# Substitutions in an antibody Fv against a DUF4087 protein

How does an antibody grip a surface made largely of small and polar residues? This site, on a DUF4087 domain-containing protein from Gammaproteobacteria, mixes threonines and glutamates on strands with prolines, glycines and amides in loops. Any polar group buried here gives up water and needs a partner in return.

The target sequence is: ALPAYSAQKVERRCGWFENPTPANVTLTDRDGTWEIATQGGYQANGDWPQLKPDQWIRTNRNYGYSCGCMTATADSDINRLDNLTKAVARPLAACRSDPALTEPEHPLASMSSAKSV

The starting Fv is: VH: EVQLQESGPSLVKPSQTLSLTCSVTGDSITNYGWSWIRKFPGNKLEYMGYIDINGNTNYHPSLKSRISITRDTSKNQHYLQLSSVTTEDTATYYCANPSYFYWGEGTLVTVSA VL: DIVLTQSPATLSVTPGDSVSLSCRASQSVSVLLHWYQQKSHESPRLLIKYATNRLSGIPSRFSGSGSGTDFTLSINSVETEDFGMYFCQQSYSEPSTFGGGTKLEIK

Computed backbone of the complex, before any changes:
Amino acid sequence: ALPAYSAQKVERRCGWFENPTPANVTLTDRDGTWEIATQGGYQANGDWPQLKPDQWIRTNRNYGYSCGCMTATADSDINRLDNLTKAVARPLAACRSDPALTEPEHPLASMSSAKSV
Amino acid sequence: EVQLQESGPSLVKPSQTLSLTCSVTGDSITNYGWSWIRKFPGNKLEYMGYIDINGNTNYHPSLKSRISITRDTSKNQHYLQLSSVTTEDTATYYCANPSYFYWGEGTLVTVSA
Amino acid sequence: DIVLTQSPATLSVTPGDSVSLSCRASQSVSVLLHWYQQKSHESPRLLIKYATNRLSGIPSRFSGSGSGTDFTLSINSVETEDFGMYFCQQSYSEPSTFGGGTKLEIK
Repeated sequence: ALPAYSAQKVERRCGWFENPTPANVTLTDRDGTWEIATQGGYQANGDWPQLKPDQWIRTNRNYGYSCGCMTATADSDINRLDNLTKAVARPLAACRSDPALTEPEHPLASMSSAKSV
Repeated sequence: EVQLQESGPSLVKPSQTLSLTCSVTGDSITNYGWSWIRKFPGNKLEYMGYIDINGNTNYHPSLKSRISITRDTSKNQHYLQLSSVTTEDTATYYCANPSYFYWGEGTLVTVSA
Repeated sequence: DIVLTQSPATLSVTPGDSVSLSCRASQSVSVLLHWYQQKSHESPRLLIKYATNRLSGIPSRFSGSGSGTDFTLSINSVETEDFGMYFCQQSYSEPSTFGGGTKLEIK
């Protein structure tokens, strides 16, 4: 019996979708940072969000981060996502206005509004 | 449950090739990438390189001329070869899959005349 | 290569003390910074993934913080089983690299 992985469930998760370098991909939501892909290692199956120019921040050539939601099989024992579907980008403001989230650090990121409130 | 075990000679002479095997049980090695890490005397860790799910390799630049990582899916094993060793290659060698957080027990290899 | 500088090299503490271990990267690694514990005669054990994610089974006294270049592993109320080596690792850019380690030892 393999009870740890049999407890995986399909969930809708929203947060900062980050791809800072080739094959390194995460989603950070209020529950933490979830592995989607690691160089030389894990790579989730499924679909990536389609990004419009105003929906992402470039931090490294064609890599960067966006705000998004996706449906995925979540393994909370190792914080990993698989079987991504219905991945959609959201306006950056959707993540910036969420007090449970912290925008990834880079030169173009605005000051956190949590300091002001 | 995935388990990893390193095996190979514990003593290697300078200029020879160090050859180690990582035996994997509990899952197929084709489901993961695999890496080799070594720990020198004095607790310094070095990530040596990896072989990914598709069989493509990437090696630390300082080792690129001397290292080979390969696998045999029929035996569920992956291998490290490090040629032209010197006493500076004395270390404990680990196989690992860091994205799955599985590590072997490690095997000490001493390079000595 | 991205250099990770861990400080201090050694922390001598009494059980019950709280400590912070530093890892500084030579360039941004975003949140792709991981913390390992290695006790004598054991293999490394992953404690914290992606700077802040404590893995299942790791005691809650361990926590990680930081992003970019400055990262901290905190141990609240050190227990005797916590003594050993602590390493950070970046997976942001190839080759992956480790810090030089911090030894946590009994005072």

All structures and binding outcomes here are computed predictions, not measurements. Binder residues are marked VH or VL, unmarked residues belong to the target, and numbering is sequential along each chain. Each candidate is compared with the reference, the best design so far.

1. Would you agree that a candidate with VL Y50G and VL S91L binds better than the starting Fv? The prediction disagrees: it binds worse. CDR-L2 loses an aromatic ring and CDR-L3 trades a hydroxyl for a hydrophobic branch. Neither design can be placed reliably on the target, so contacts cannot explain the result, and the start remains the reference.

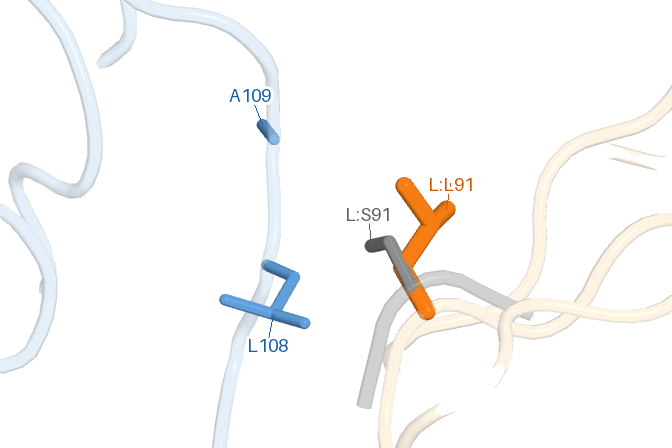
VL S91L near target L108 and A109, with the old binder laid onto the new pose, the old side chain gray, the new one orange and target residues blue. Each close-up shows one of several predicted models, with close polar atoms joined by dashes; the text follows the consensus of the predictions, so the two can differ.

2. Is it true that a candidate with VL S30K and VL L32P binds about as well as the reference? No, it is predicted to bind worse. CDR-L1 gains a positive charge and a proline that restricts its backbone. Without a trustworthy pose we cannot blame either, and both are dropped.

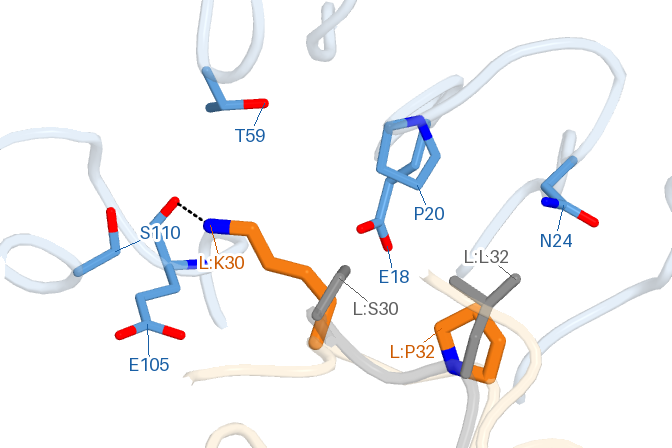
VL S30K and VL L32P among target E18, P20, N24 and E105.

3. True or false: VH Y50F with VL Y92N changes binding very little? False; modelled binding deteriorates. CDR-H2 loses a hydroxyl, and CDR-L3 exchanges a ring for a small amide. The docking is still too uncertain to offer a reason, and the reference stands.

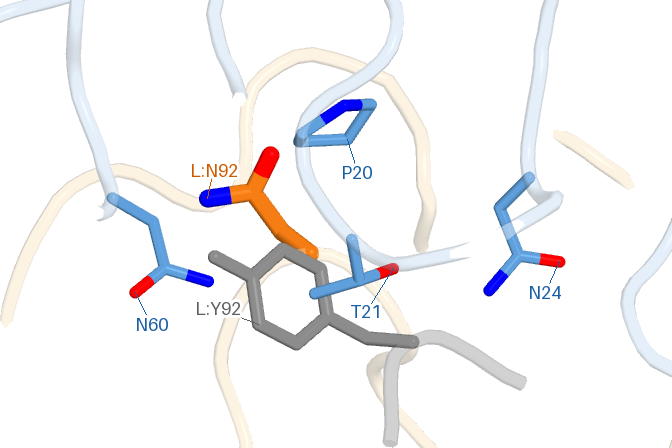
VL Y92N with target P20, T21, N24 and N60.

4. Is the effect of VL Y92P on affinity positive, negative or null? Negative, by computation. Proline removes both the ring and a backbone NH, and either might matter, but there are no dependable contacts to consult. The tyrosine stays.

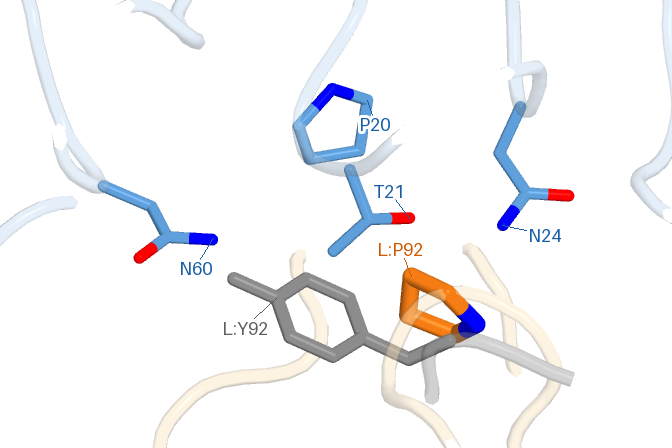
VL Y92P with target P20, T21, N24 and N60.

5. VH N58D with VL E94Q makes a better binder: agree or disagree? Disagree; it is expected to bind worse. A negative charge appears in CDR-H2 and disappears from CDR-L3, with little change of shape. The pose remains unresolved, as does the cause, and neither substitution is kept.

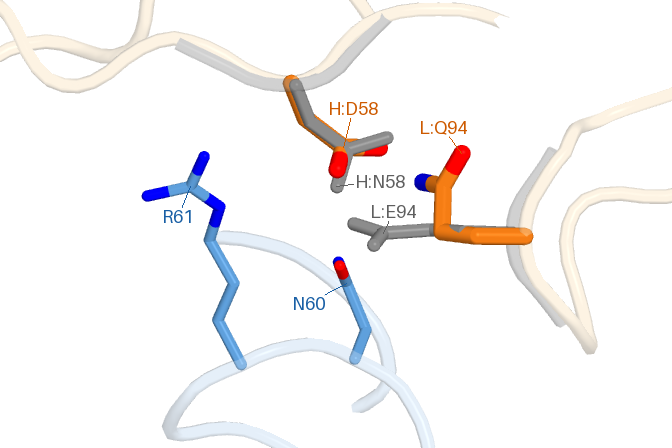
VL E94Q and VH N58D with target N60 and R61, the old binder laid onto the new pose.

6. Do the VL L32M candidate and the reference bind about equally? No, the candidate is predicted to bind better. A definite pose emerges, with VL M32 in CDR-L1 resting against P20, N24 and T26. Methionine is longer than leucine and unbranched, so it plausibly adapts better to this patch. This is our new reference.

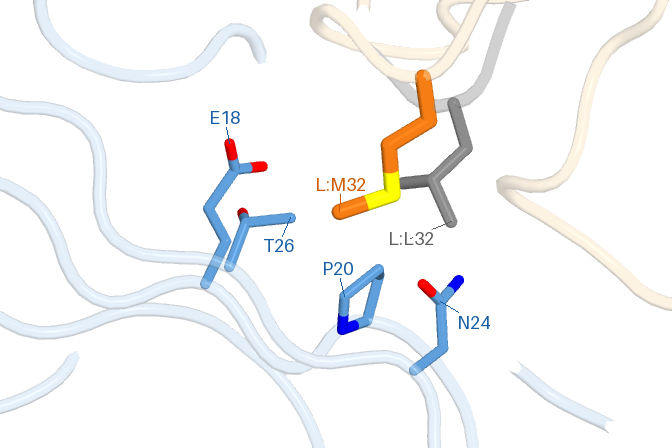
VL L32M with target E18, P20, N24 and T26.

7. Is it true that VH G33E with VH Y102E makes little difference? No; predicted binding deteriorates sharply. In the reference, VH G33 in CDR-H1 grazes G40 and G41, while VH Y102 has no lasting contact. The candidate loses its reliable pose and is discarded. Glutamate may not fit beside the target's glycines, though the two substitutions are not tested separately.

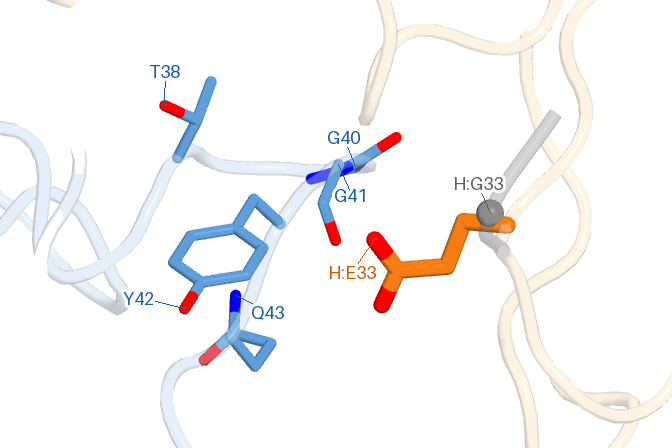
VH G33E with target T38, G40, G41, Y42 and Q43.

8. Do VH F101N and VH Y102F together have a positive, negative or null effect on affinity? Strongly positive in the prediction, and both are carried forward. VH F101 had leaned on I78, yet neither new CDR-H3 residue touches the target consistently. Instead the pose shifts. Hydrogen bonds form from VH Y50 to the P22 backbone, VL S28 to E105 and VL Y50 to N24, while VL M32 leaves N24 and the VL Y92 backbone releases T21 and N24. The benefit may come from this reseating, and credit belongs to the pair.

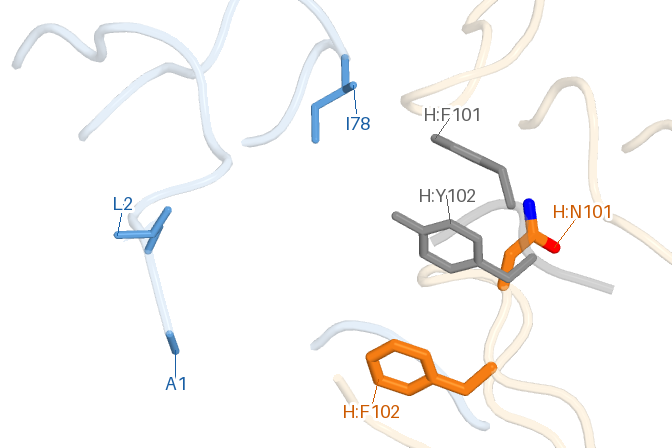
VH F101N and VH Y102F with target A1, L2 and I78.

9. Would you agree that VH Y32F with VL S91R improves on the reference? The computed binding is far worse. VL R91 keeps the backbone hydrogen bonds to T21 and N24, but trades serine's side-chain bond to N24 for one to Q39. VH F32 skims G40, where tyrosine had no stable contact. Elsewhere, VH Y50 and VL S28 lose their bonds to P22 and E105, and VH S99 comes off G41. Perhaps the bulky arginine unsettles the fit; both substitutions are dropped.

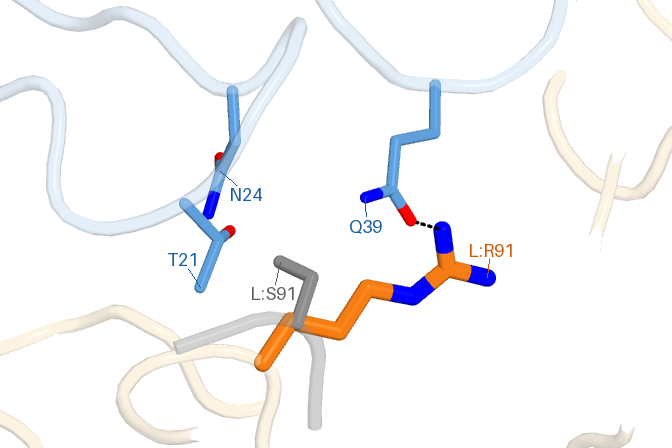
VL S91R with target T21, N24 and Q39.

10. True or false: the VL Y92F candidate and the reference bind about equally? False; the candidate is modelled as binding worse and is set aside. Both rings lie against P20, so the contacts do not explain why removing the hydroxyl costs anything here.

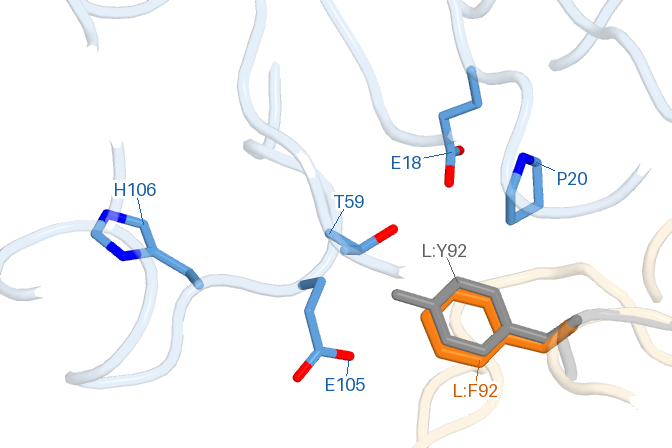
VL Y92F with target E18, P20, E105 and H106.

11. Does VH I53K leave binding nearly unchanged? No, predicted binding improves. The CDR-H2 isoleucine already packed against Q43 and hydrogen-bonded to it through its own backbone. Lysine keeps that arrangement and adds hydrogen bonds to the Q43 backbone and to N45. Its hydrocarbon stem and donor tip seem suited to this amide-rich loop, and it joins the reference.

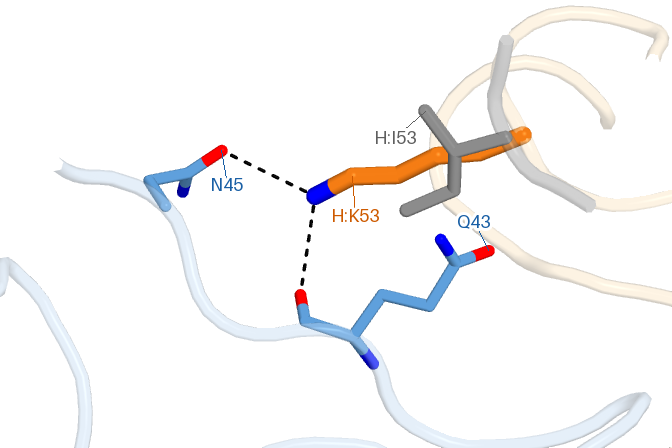
VH I53K with target Q43 and N45.

12. Is the effect of VL Y92F combined with VL P95I positive, negative or null? Positive for modelled affinity, so the reference takes both. Where tyrosine met P20, VL F92 also reaches H106 and P107, and its backbone bonds to T21. VL I95 brushes Q39, whereas proline had no steady partner. New hydrogen bonds join VL S28 to the E105 backbone, VL K49 to T38 and the VL S93 backbone to T21. In exchange, VH G33 loses its bond to G41, VL Y50 its bond to A37 and VH Y50 its packing with A23. Since VL Y92F alone fared worse in an earlier reference, its value appears to depend on context, possibly a loop freed of proline.

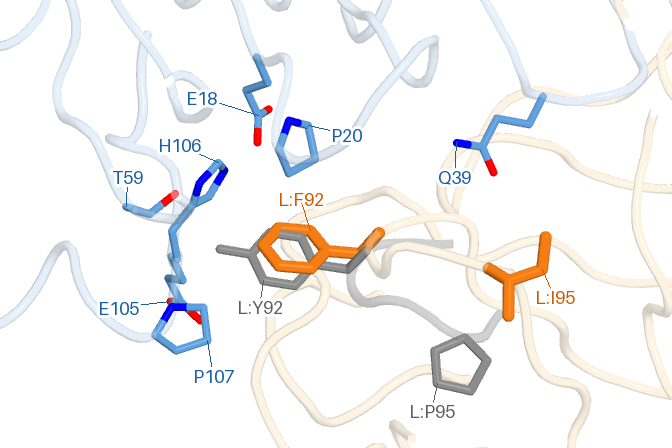
VL Y92F and VL P95I with target P20, Q39, H106 and P107.

13. VL F92W gives a better binder: agree or disagree? Disagree; it is predicted to bind worse. Tryptophan retains the packing with P20, H106 and P107 and the backbone bond to T21. VH G33 regains its backbone bond with G41, but VL K49 loses T38 and sits near the similarly charged R80. The larger ring may nudge the Fv unfavorably, and phenylalanine stays.

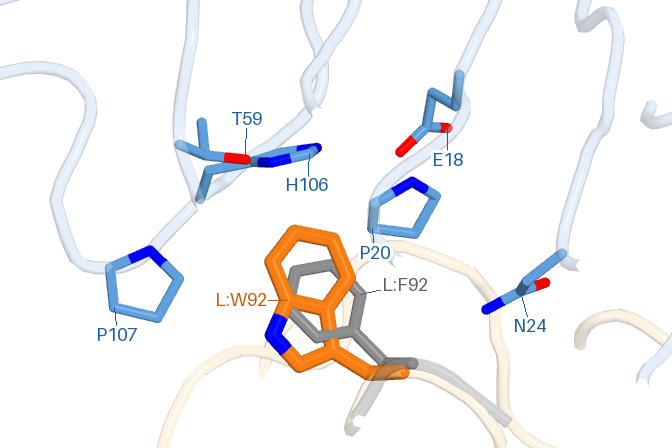
VL F92W with target P20, N24, H106 and P107.

14. Is a candidate with VH S99G and VL E94P about equal to the reference? No, its expected binding is far worse, and it is rejected. VH S99 in CDR-H3 hydrogen-bonds to E35 and the Y42 backbone while nestling against G41 and Y42; glycine keeps only the backbone bond to R80. VL P94 packs against T21, where glutamate lightly touched T21, P22 and Q39. VH Y47, VH K53 and VH N97 also lose hydrogen bonds. VH Y100 gains packing with R80, and VL K49 bonds to the I78 backbone but nears R80's positive charge. The missing hydroxyl is a likely cause, though proline may contribute.

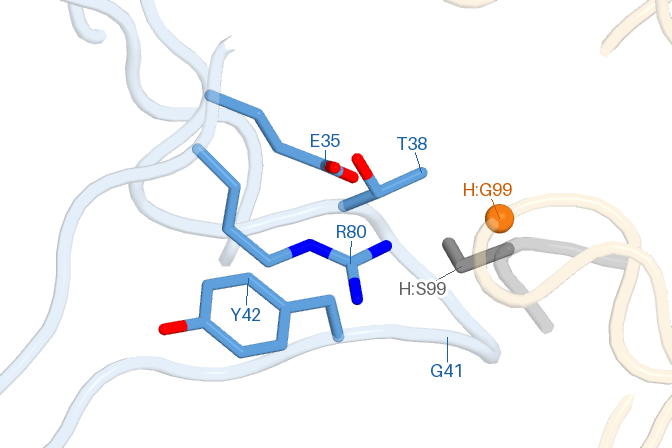
VH S99G with target E35, G41, Y42 and R80.

15. True or false: VH D52L changes binding very little? True, as computed. Aspartate in CDR-H2 only just reaches Q43, while leucine packs against A23 and Q43. VH G33 gains its backbone bond with G41 as VL K49 loses its bond to T38. These changes may cancel, and the reference keeps aspartate.

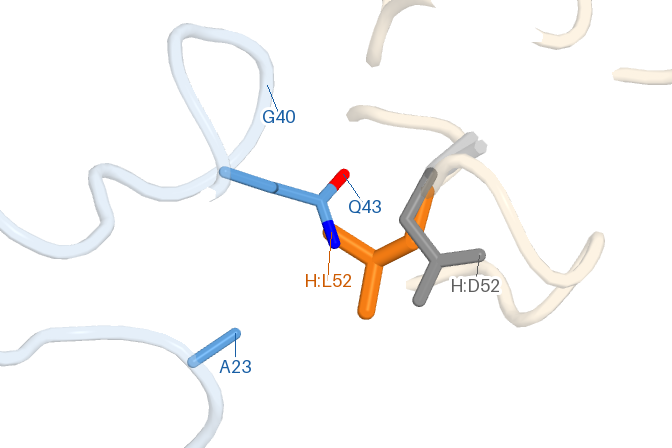
VH D52L with target A23, G40 and Q43.

16. Is VH P98K with VL V31T positive, negative or null for affinity? Strongly negative in the prediction. In the reference, VH P98 lightly touches G40 and VL V31 sits against T33; the candidate no longer docks convincingly. Losing proline's constraint might disorder CDR-H3, but we cannot separate that from the added hydroxyl in CDR-L1. Neither is retained.

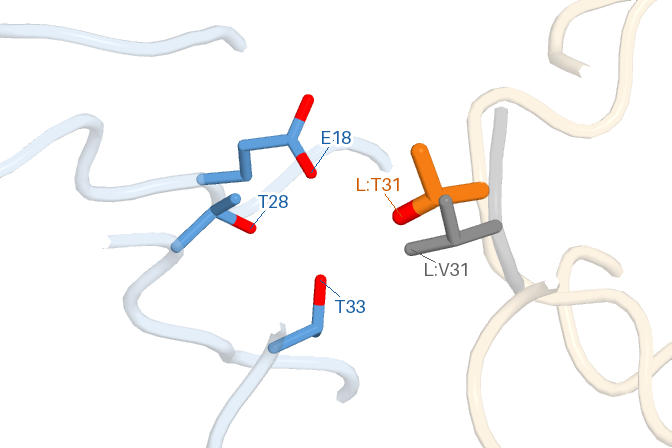
VL V31T with target E18, T28 and T33.

17. Would you agree that VH N97R binds better than the reference? It is predicted to bind far worse. Asparagine in CDR-H3 fits against G41 and hydrogen-bonds to its backbone, whereas arginine merely grazes G40. VH K53 loses the Q43 backbone, VL K49 loses T38, and the VL S93 backbone switches from T21 to N24. Arginine is probably too long for so close an approach, and asparagine stays.

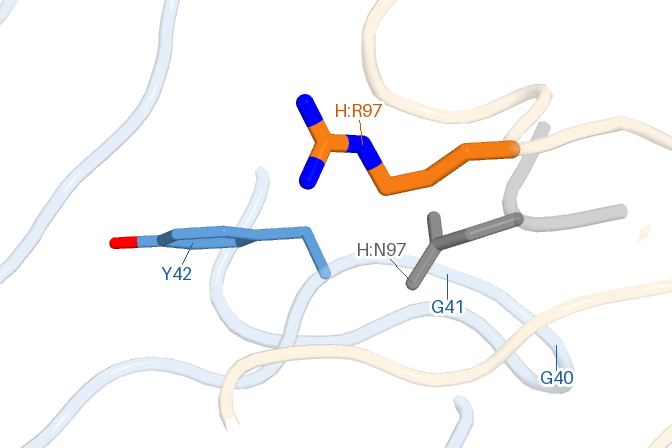
VH N97R with target G40, G41 and Y42.

The best design overall is candidate 12, carrying VH I53K, VH F101N, VH Y102F, VL L32M, VL Y92F and VL P95I. Its interface is confidently modelled, and it is predicted to bind far better than the start.

Its sequence is: VH: EVQLQESGPSLVKPSQTLSLTCSVTGDSITNYGWSWIRKFPGNKLEYMGYIDKNGNTNYHPSLKSRISITRDTSKNQHYLQLSSVTTEDTATYYCANPSYNFWGEGTLVTVSA VL: DIVLTQSPATLSVTPGDSVSLSCRASQSVSVMLHWYQQKSHESPRLLIKYATNRLSGIPSRFSGSGSGTDFTLSINSVETEDFGMYFCQQSFSEISTFGGGTKLEIK

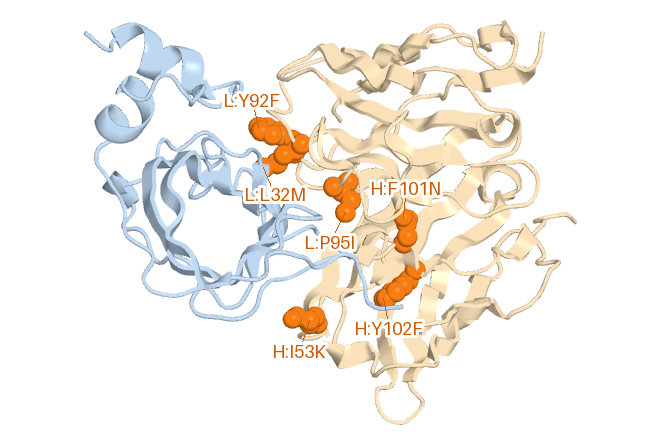
The whole final complex, with the target pale blue, the binder pale orange and side chains that differ from the start as orange spheres.

What, then, does this target want? Along its loop from Q39 to Y42, the predictions favor hydrogen bonds to the backbone, supplied by compact VH S35, VH N97 and VH S99 and by framework VH Y47. Beside them, they favor a long donor, VH K53, for Q43 and N45. Around P20 they favor flexible VL M32 and aromatic VL F92, the latter in company with VL I95, while the CDR-L3 backbone bonds to T21 and N24. On the strands, VL Y50 provides packing and VL K49 forms a salt bridge with E35. VH N101 and VH F102 are favored as a pair despite making no lasting contact.

The predictions disfavor arginine at VH 97 and tryptophan or proline at VL 92. Less certainly, because these came in pairs, they argue against long charged side chains at VH 33, VH 98 and VL 91, and against removing the hydroxyl at VH 99.